Editing a minibinder against orotate phosphoribosyltransferase

A methionine on one helix of orotate phosphoribosyltransferase marks this site, offering a flexible, greasy side chain on a surface that mixes nonpolar and acidic residues. The binder was a helical protein of 65 residues. Every structure and binding outcome here was computed, and none was measured in an assay.

Target sequence: MEHAKKIAAILLEKQAVTLNIDAPYTYASGIRSPIYCDNRRLIFYPDARRTISAAFCEEVKPFAPDVIAGTATSAISWAAWVADAFDKPMVYIRKAAKGYGKQQLIEGGSIEGKTVVVLEDLVSTGGSSLNAVQACQDAGARVLAMIAIFTYQFAEVMPKFVDANCQFGFLCNFSTLIEVAEERRLFAPEKLAIAREWNRDPQNWGPSHGFPNEAK

Starting binder: MAELRELLRESDPRFRLAVEAFLLAWAAIGDLRRVARFFAQSPYAARFPEDDRRFRRALERLRRR

Co-folded model of the target and the binder:
């Protein structure tokens, strides 16, 4: 829990997570959102890197995996730092490849018959994240958990991880981020209330606030 | 479900967040035993054994209904 607030502060200070109620973002799905997450900036800051890597290590340690995996491209570096800290093999998982399903997506070495923890920078709806889990499973691994830097913690996510029989963890979530933003008075209370409304119903928030969802 | 949240109010904040994730999964899947088995295997259950025991007792009462 203490790490979650430290991570939230980093995400806000480095602008890896931003809020804009008046000019909402458009996600690739077409959904409109007052919040945007781009954790790719975090690797530029040694202080952020150290705090986040340490938090990953704490969350990975109980699983005692044979291999640390990172989703390409944003989590490759995190997997490298965590794997180095544990003196464990590392792989990374490419985004979708044409032709042969997900078995050819694993770079590094064989994970067949091994236990794996997969690191991710963001879990949104869980779809792309679980594709990475599936790619590891197709390569013959047992995926013990996926651990993300940040998650919106949408209601649909945990059922998907239950169905995949893969534990889901995170260093920071939406509620902690908003709590820290409120404590630091980064936004007016009414703006934070709007962000919470979006989090409860992301599909309908845009249309309800005069921002029609866009075609994908 | 409100009763579970109220019962766990004095629990460690990290454990309470895990319980909320559990409740969301239960509502979506509808299979309490499956979701409970999944949650029992999480590191949060092992990290907070007293909170987990109270939670399991509350689940057992709900399961009987």
């Amino acid at each position: 829990m203490e790490h979650a607030k430290k991570i939230a502060a980093i995400l806000l200070e480095k602008q890896a997570v931003t809020l804009n109620i008046d000019a909402p973002y458009t996600y690739a799905s077409g959904i409109r959102s007052p919040i945007y997450c781009d954790n790719r900036r975090l690797i530029f800051y040694p202080d952020a890197r150290r705090t986040i890597s340490a938090a990953f290590c704490e969350e990975v340690k109980p699983f005692a995996p044979d291999v640390i995996a990172g989703t390409a491209t944003s989590a490759i570096s995190w997997a490298a730092w965590v794997a180095d800290a544990f003196d464990k093999p590392m792989v990374y998982i490419r985004k979708a490849a044409k032709g042969y399903g997900k078995q050819q997506l694993i770079e590094g070495g064989s994970i067949e018959g091994k236990t794996v923890v997969v690191l991710e920078d963001l879990v949104s709806t869980g779809g792309s994240s679980l594709n990475a889990v599936q790619a590891c499973q197709d390569a013959g691994a047992r995926v013990l958990a996926m651990i993300a830097i940040f998650t919106y913690q949408f209601a649909e996510v945990m059922p998907k991880f239950v169905d995949a029989n893969c534990q889901f963890g995170f260093l920071c979530n939406f509620s902690t981020l908003i709590e820290v933003a409120e404590e630091r008075r980064l936004f007016a209370p009414e703006k934070l209330a709007i962000a919470r409304e979006w989090n409860r119903d992301p599909q309908n928030w845009g249309p309800s606030h005069g921002f029609p969802n866009e075609a994908k | 479900m409100a009763e579970l949240r109220e019962l766990l109010r004095e629990s460690d904040p990290r454990f309470r967040l895990a319980v909320e994730a559990f409740l969301l999964a239960w509502a979506a899947i509808g299979d309490l035993r499956r979701v409970a088995r999944f949650f029992a295997q999480s590191p949060y259950a092992a990290r907070f054994p007293e909170d987990d025991r109270r939670f399991r007792r509350a689940l057992e009462r709900l399961r009987r209904r």

In the starting model, binder helix 2 ran from target Met1 to the patch around Met158. Helix 3 covered target Phe161 through Gln167, and helix 4 lay against target Glu59, Pro62 and Phe63. Each variant was made from the best binder so far, the current lead.

Ala21Tyr + Ala25Pro replaced two helix 2 alanines that rested on target Met158. The variant behaved as a compromised binder in the prediction and was dropped. It could not be placed reliably on the target. Proline may have disrupted the helix, or tyrosine may have been too bulky for the space.

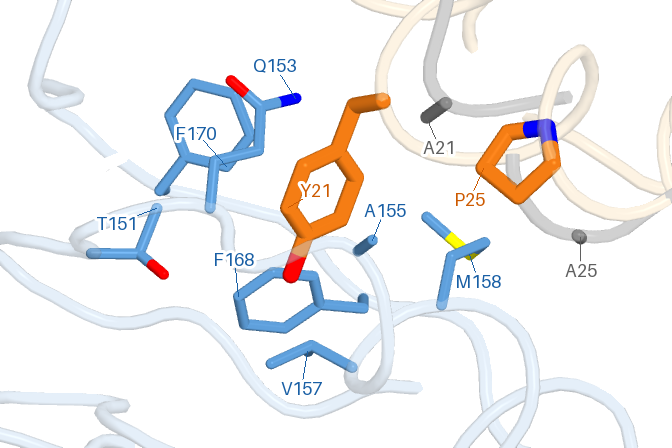
Ala21Tyr + Ala25Pro overlaid on the earlier pose, with old side chains gray, new ones orange and target residues, including Met158 and Phe170, blue. Only one of the repeated predictions is pictured each time, with dashes for its possible hydrogen bonds; some don't hold up in repeat predictions, and the text doesn't count them.

Ala28Phe + Gln41Tyr changed a helix 2 residue touching target Pro159 and a helix 3 residue that grazed target Asn165 and Gln167. Following these edits, the complex was predicted to be less stable. No dependable binding mode emerged, perhaps because one or both rings crowded the interface.

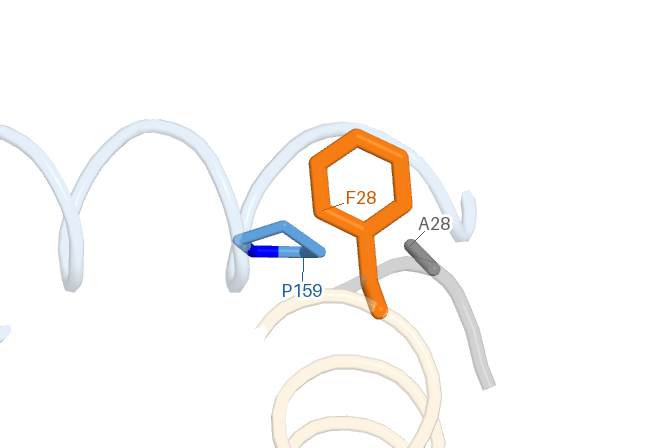
Ala28Phe beside target Pro159.

Phe38Asn + Arg47Thr altered helices 3 and 4. Binder Phe38 lay against target Phe161, Val162 and Asn165 through Gln167, while Arg47 paired with target Glu59 and hydrogen bonded to the Glu58 backbone. The result was a loss of predicted affinity, with the binder's position uncertain. Trading a large ring for a small amide probably cost nonpolar packing, though the arginine's removal may also have mattered.

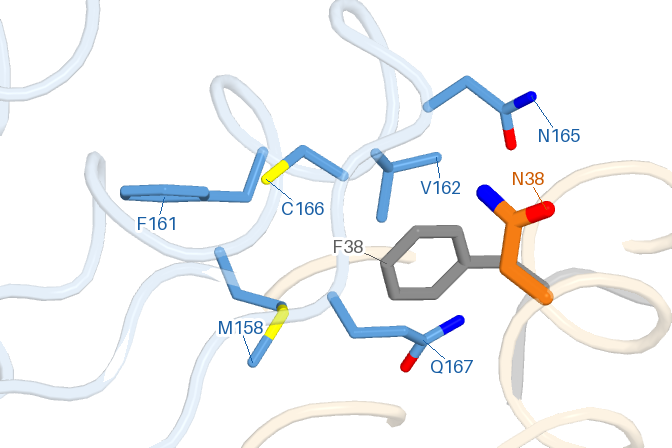
Phe38Asn overlaid on the earlier pose, near target Phe161, Val162 and Gln167.

Ile29Val + Phe38Ala shortened that same phenylalanine and a helix 2 isoleucine that touched target Pro159 and Val162. With these edits made, the binder was expected to bind worse, so the starting design remained the current lead. The model settled on no clear arrangement. Both edits removed hydrophobic surface, a plausible cause.

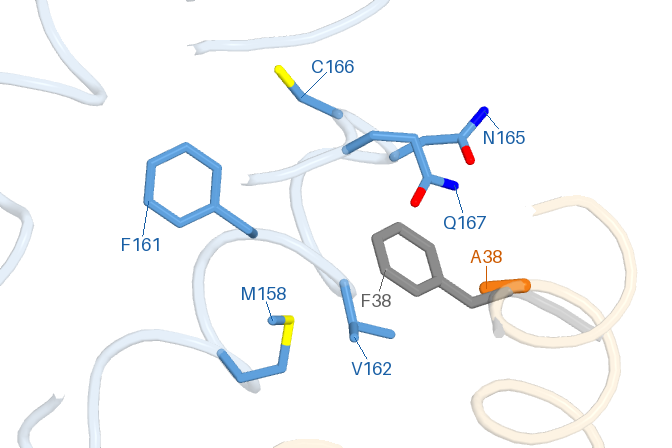
Phe38Ala overlaid on the earlier pose, near target Phe161, Val162 and Cys166.

Ala21Gln lengthened one of the helix 2 alanines on target Met158. In the model it looked like a better binder, and it became the current lead. Gln21 kept the methionine contact, and binder Phe38 now reached Met158 too. A slender, flexible side chain probably filled space that alanine had left empty.

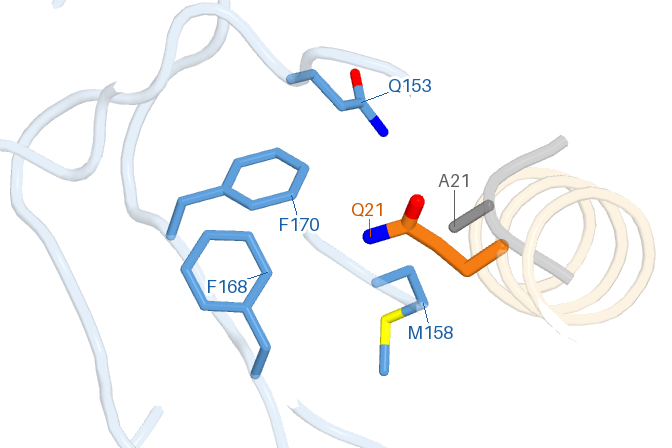
Ala21Gln among target Gln153, Met158, Phe168 and Phe170.

Leu17Arg + Ala28Gly changed two helix 2 residues, the leucine by now lying on target Phe170 and the alanine on target Pro159. Predicted binding was stronger than that of the current lead, and both edits were kept. Arg17 still leaned on Phe170, but added a hydrogen bond to its backbone and a salt bridge to target Glu59. Gly28 hardly reached Pro159, and target Met158 gained binder Leu24 as a partner while losing Phe38. Arginine's greasy stem and charged tip seem suited to a ring beside an acid, although neither edit was tried alone.

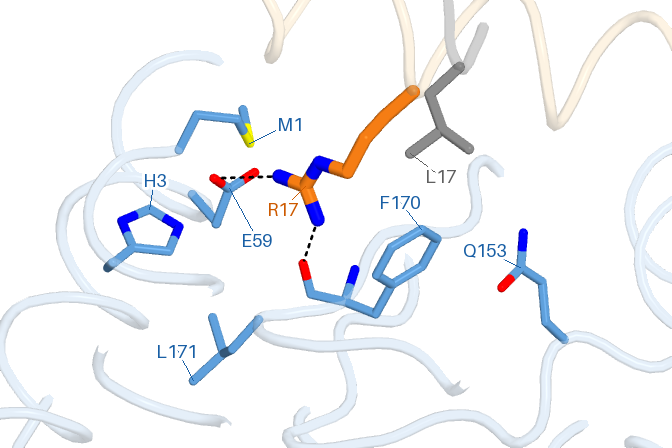
Leu17Arg near target Met1, Glu59 and Phe170.

Glu20Thr + Gln21Val edited neighbours in helix 2. Glu20 skimmed target Gln153 and Asn173, while Gln21 touched target Met158 and Phe170 and hydrogen bonded to the Phe168 backbone. The variant behaved as a severely compromised binder in the model, with no trustworthy placement. Valine cannot make that side-chain bond, and adjacent beta-branched residues may also have strained the helix.

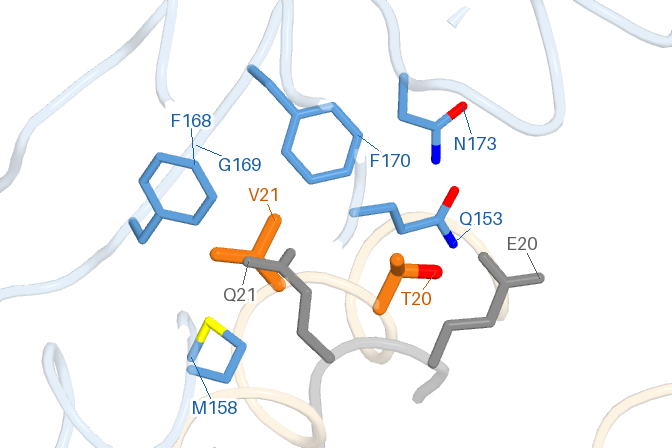
Glu20Thr + Gln21Val overlaid on the earlier pose, near target Gln153, Met158 and Phe168.

Arg17Glu + Gln21Glu + Pro49Ala replaced the partners of target Glu59 and the Phe168 backbone, plus a helix 5 proline with no lasting target contact. Following these edits, the modelled complex was far less stable and its geometry was unresolved. Glu17 would probably repel target Glu59, and a charged Glu21 could not donate a hydrogen bond as glutamine can.

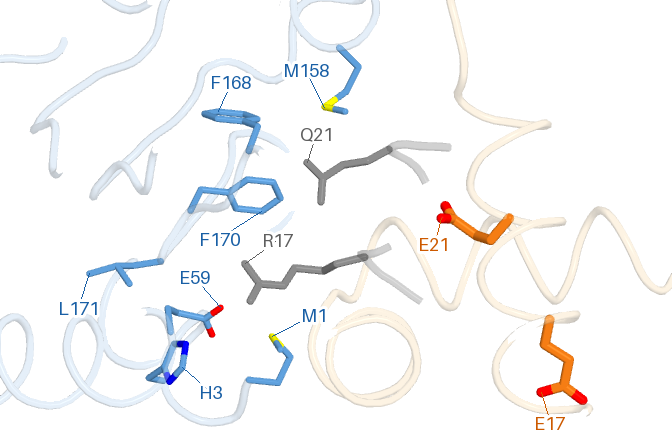
Arg17Glu + Gln21Glu overlaid on the earlier pose, near target Glu59, Phe168 and Phe170.

Leu24Lys + Phe39Leu + Pro43Ile spanned helices 2, 3 and 4. Leu24 had touched target Ala155 and Met158, Phe39 the same methionine, and Pro43 target Pro62 and Phe63. Predicted affinity fell sharply, and no convincing complex formed. A charge on the nonpolar patch could explain this, but so could the reshaping of either other contact.

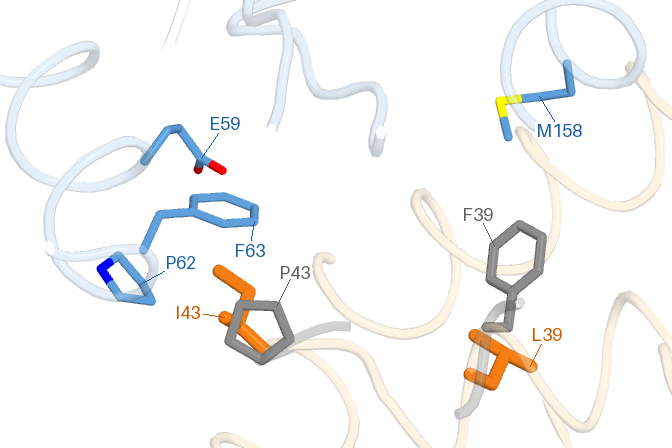
Phe39Leu + Pro43Ile overlaid on the earlier pose, near target Pro62, Phe63 and Met158.

Arg34Met + Gln41Leu made helix 3 greasier. Arg34 had formed a salt bridge with target Asp163, and Gln41 had brushed target Asn165 and Gln167. With these edits, the binder was predicted to bind worse. Met34 settled on target Met158, Pro159 and Val162, and Leu41 on target Asn165 through Gln167, but the binder sat differently. The new packing apparently did not compensate for the lost charge pair or the shift.

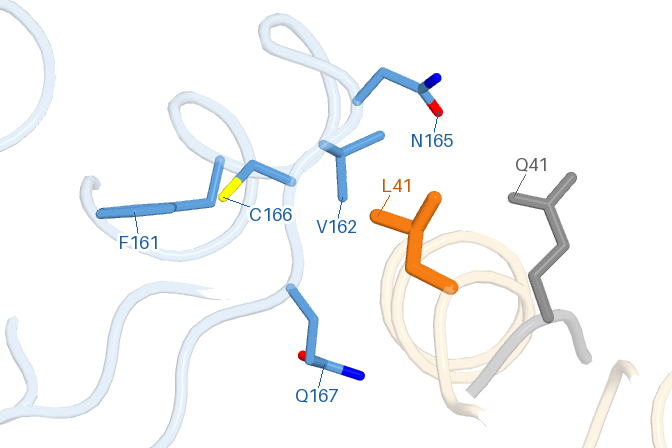
Gln41Leu beside target Asn165, Cys166 and Gln167.

Leu4Phe + Phe15Tyr + Ala18Gln changed residues in helices 1 and 2 that had no consistent target contact. The variant looked like a better binder in the prediction and became the current lead. None of the new side chains engaged the target steadily. Binder Gln21 gained a hydrogen bond to target Gln153 and left Phe170, while binder Leu24 also reached Gln153. The benefit may have been indirect and cannot be assigned to one edit.

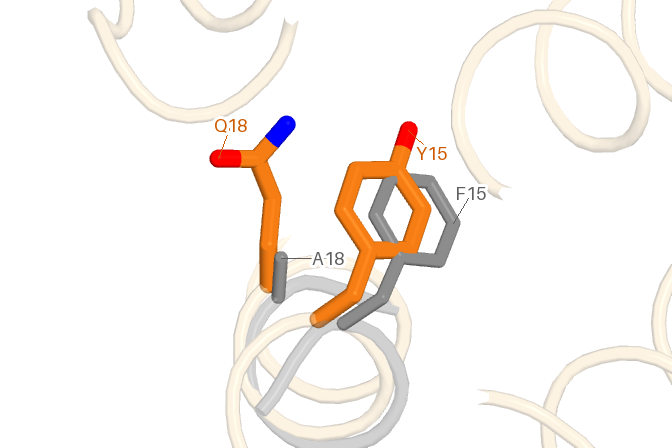
Phe15Tyr + Ala18Gln, with no target residue close enough to draw.

Arg47Leu replaced the helix 4 arginine, which in the current lead rested on target Pro62. Computed binding was far weaker, and the variant was set aside. Leu47 held no persistent contact with the target. Losing that packing, or a positive charge near target Glu58 and Glu59, may have hurt in this background.

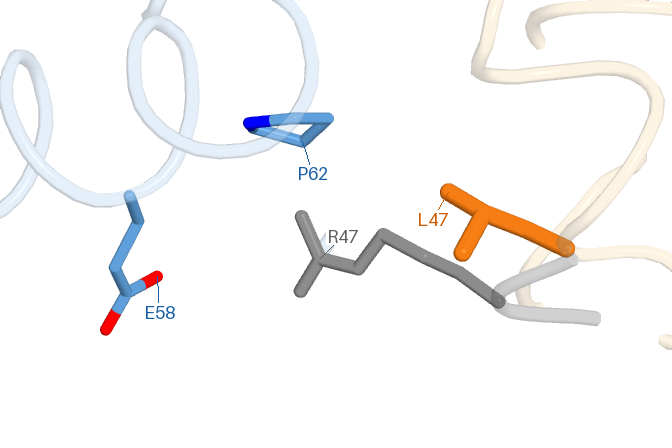
Arg47Leu near target Glu58 and Pro62.

Arg17Met + Arg34Asn removed the arginines paired with target Glu59 and Asp163. The variant behaved as a compromised binder in the model. Met17 stayed on target Phe170 without the salt bridge or backbone hydrogen bond, and Asn34 only grazed target Val162. This suggests that the polar contacts of at least one arginine were useful.

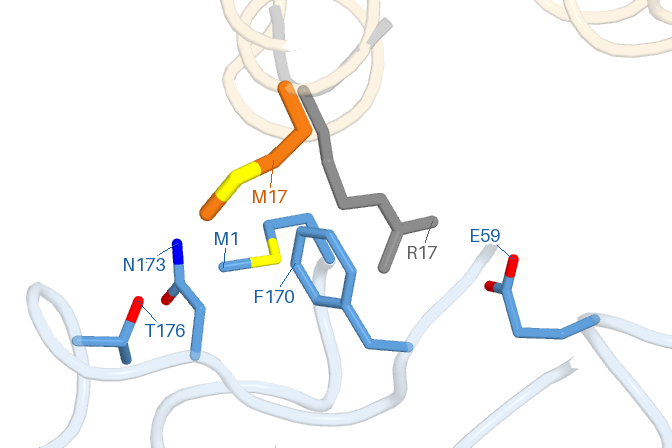
Arg17Met near target Met1, Glu59 and Phe170.

Arg9Ala + Arg47Leu changed a helix 1 arginine with no regular target contact, along with the arginine on target Pro62. Following these edits, the complex was predicted to be more stable, and both were carried forward. Leu47 now touched Pro62, while binder Gln21 lost its bond to target Gln153. Arg47Leu alone had fared very badly in the same background, so Arg9Ala made the difference, though the contacts do not explain how.

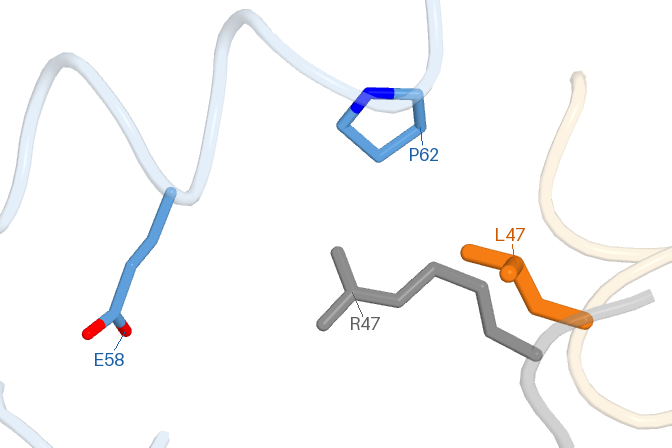
Arg47Leu alongside target Glu58 and Pro62.

Glu10Arg reversed a helix 1 charge that had no stable partner on the target. Predicted affinity was about level, and the current lead stayed. Binder Leu24 traded target Ala155 for Met158, which binder Phe38 let go. Arg10 itself found no lasting partner, which probably explains the indifference.

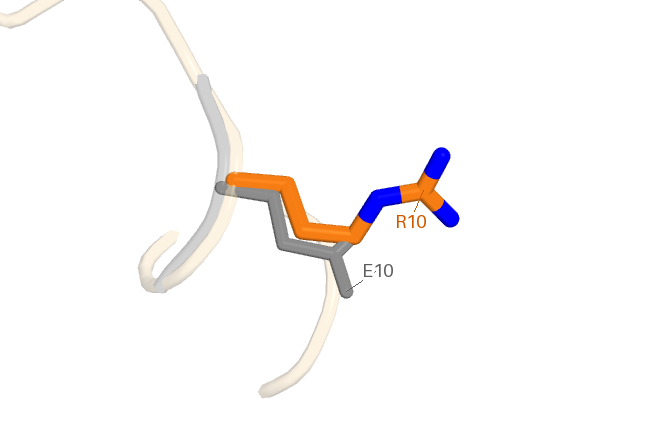
Glu10Arg, with no target residue near enough to show.

Leu24Ala + Ala46Ser trimmed the helix 2 leucine lying on target Gln153 and Ala155 and changed a helix 4 alanine without a firm contact. With these edits, the binder was expected to bind far worse, and it had no well-defined position. Lost leucine packing is the likelier cause, in keeping with the Leu24Lys variant, although neither isolated that position.

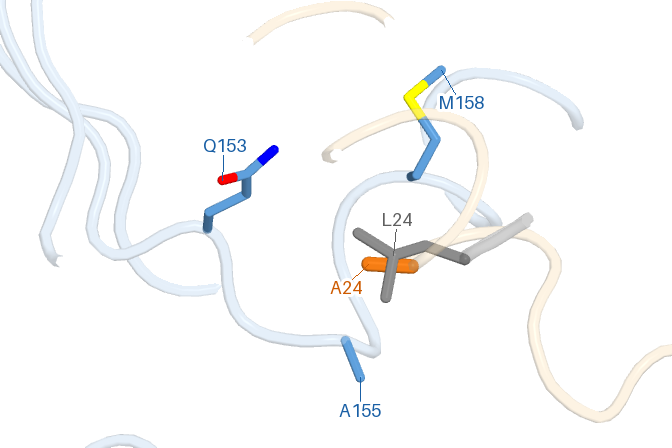
Leu24Ala overlaid on the earlier pose, near target Gln153, Ala155 and Met158.

Phe48Tyr added a hydroxyl to a loop residue that made no sustained target contact. In the model it looked like neither a better nor a worse binder, and it was not kept. Binder Leu24 picked up target Met158, but Tyr48 stayed unengaged, so its hydroxyl presumably had little to offer.

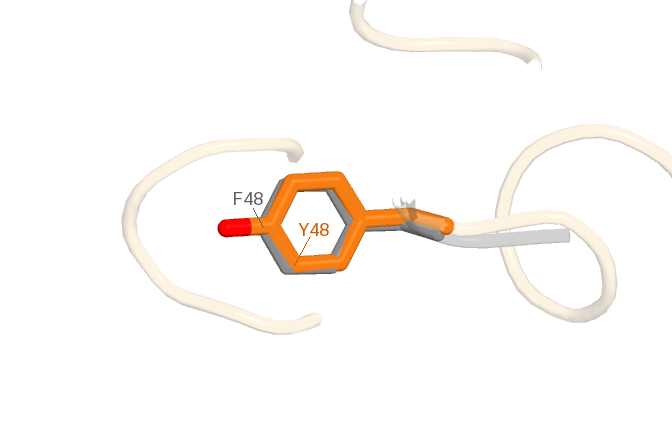
Phe48Tyr, with no target residue within drawing range.

Pro13Asn + Phe38Ser replaced a helix 2 proline that skimmed target Met1 and the ring lying across target Met158, Phe161, Val162 and Asn165 through Gln167. Predicted binding was far weaker than that of the current lead. Ser38 kept only the Val162 contact and the backbone hydrogen bond to Gln167. Asn13 hydrogen bonded to target Glu2, binder Arg14 did so to the target Glu58 backbone, and binder Leu24 moved from target Ala155 to Met158. Those polar gains probably could not replace the ring's packing.

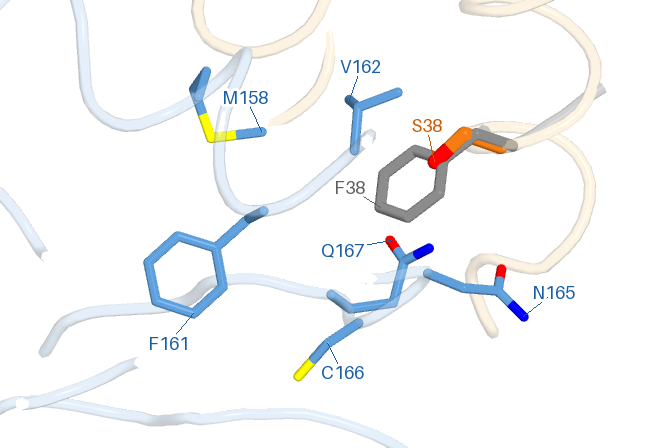
Phe38Ser among target Met158, Phe161, Val162 and Gln167.

The best design overall came from the Arg9Ala + Arg47Leu variant. It carried Leu4Phe + Arg9Ala + Phe15Tyr + Leu17Arg + Ala18Gln + Ala21Gln + Ala28Gly + Arg47Leu, had a confidently modelled interface, and was predicted to bind far better than the start.

Final binder: MAEFRELLAESDPRYRRQVEQFLLAWAGIGDLRRVARFFAQSPYAALFPEDDRRFRRALERLRRR

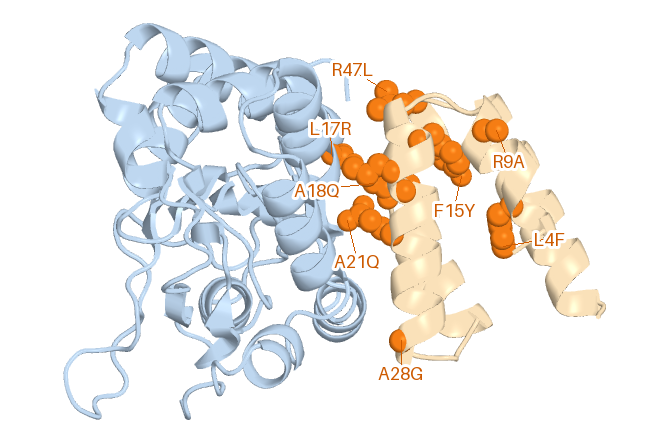
The final complex, with the target pale blue, the binder pale orange and side chains that differ from the start as orange spheres.

For this target, the predictions favor a nonpolar face built around target Met158. Binder position 38 did best with a large aromatic ring against target Phe161 and Val162, as every variant that shrank it lost ground, though always alongside another edit. Binder Leu24, Ala25, Ile29 and Phe39 completed that face, while Pro43 and Leu47 covered target Pro62. Glutamine at binder position 21, the only edit to improve the design on its own, combined packing on Met158 with a hydrogen bond to the target Phe168 backbone in the final model.

Around that core, the predictions favor partners for the target's acids: binder Arg17 and Tyr44 for target Glu59, and binder Arg34 for target Asp163. On the evidence of combined edits, they disfavor acids at binder positions 17 and 21, a small or charged residue at 24, proline at 25, and giving up salt bridges for greasy contacts. They also favor judging each edit in context, since leucine at binder position 47 was tolerated only together with Arg9Ala.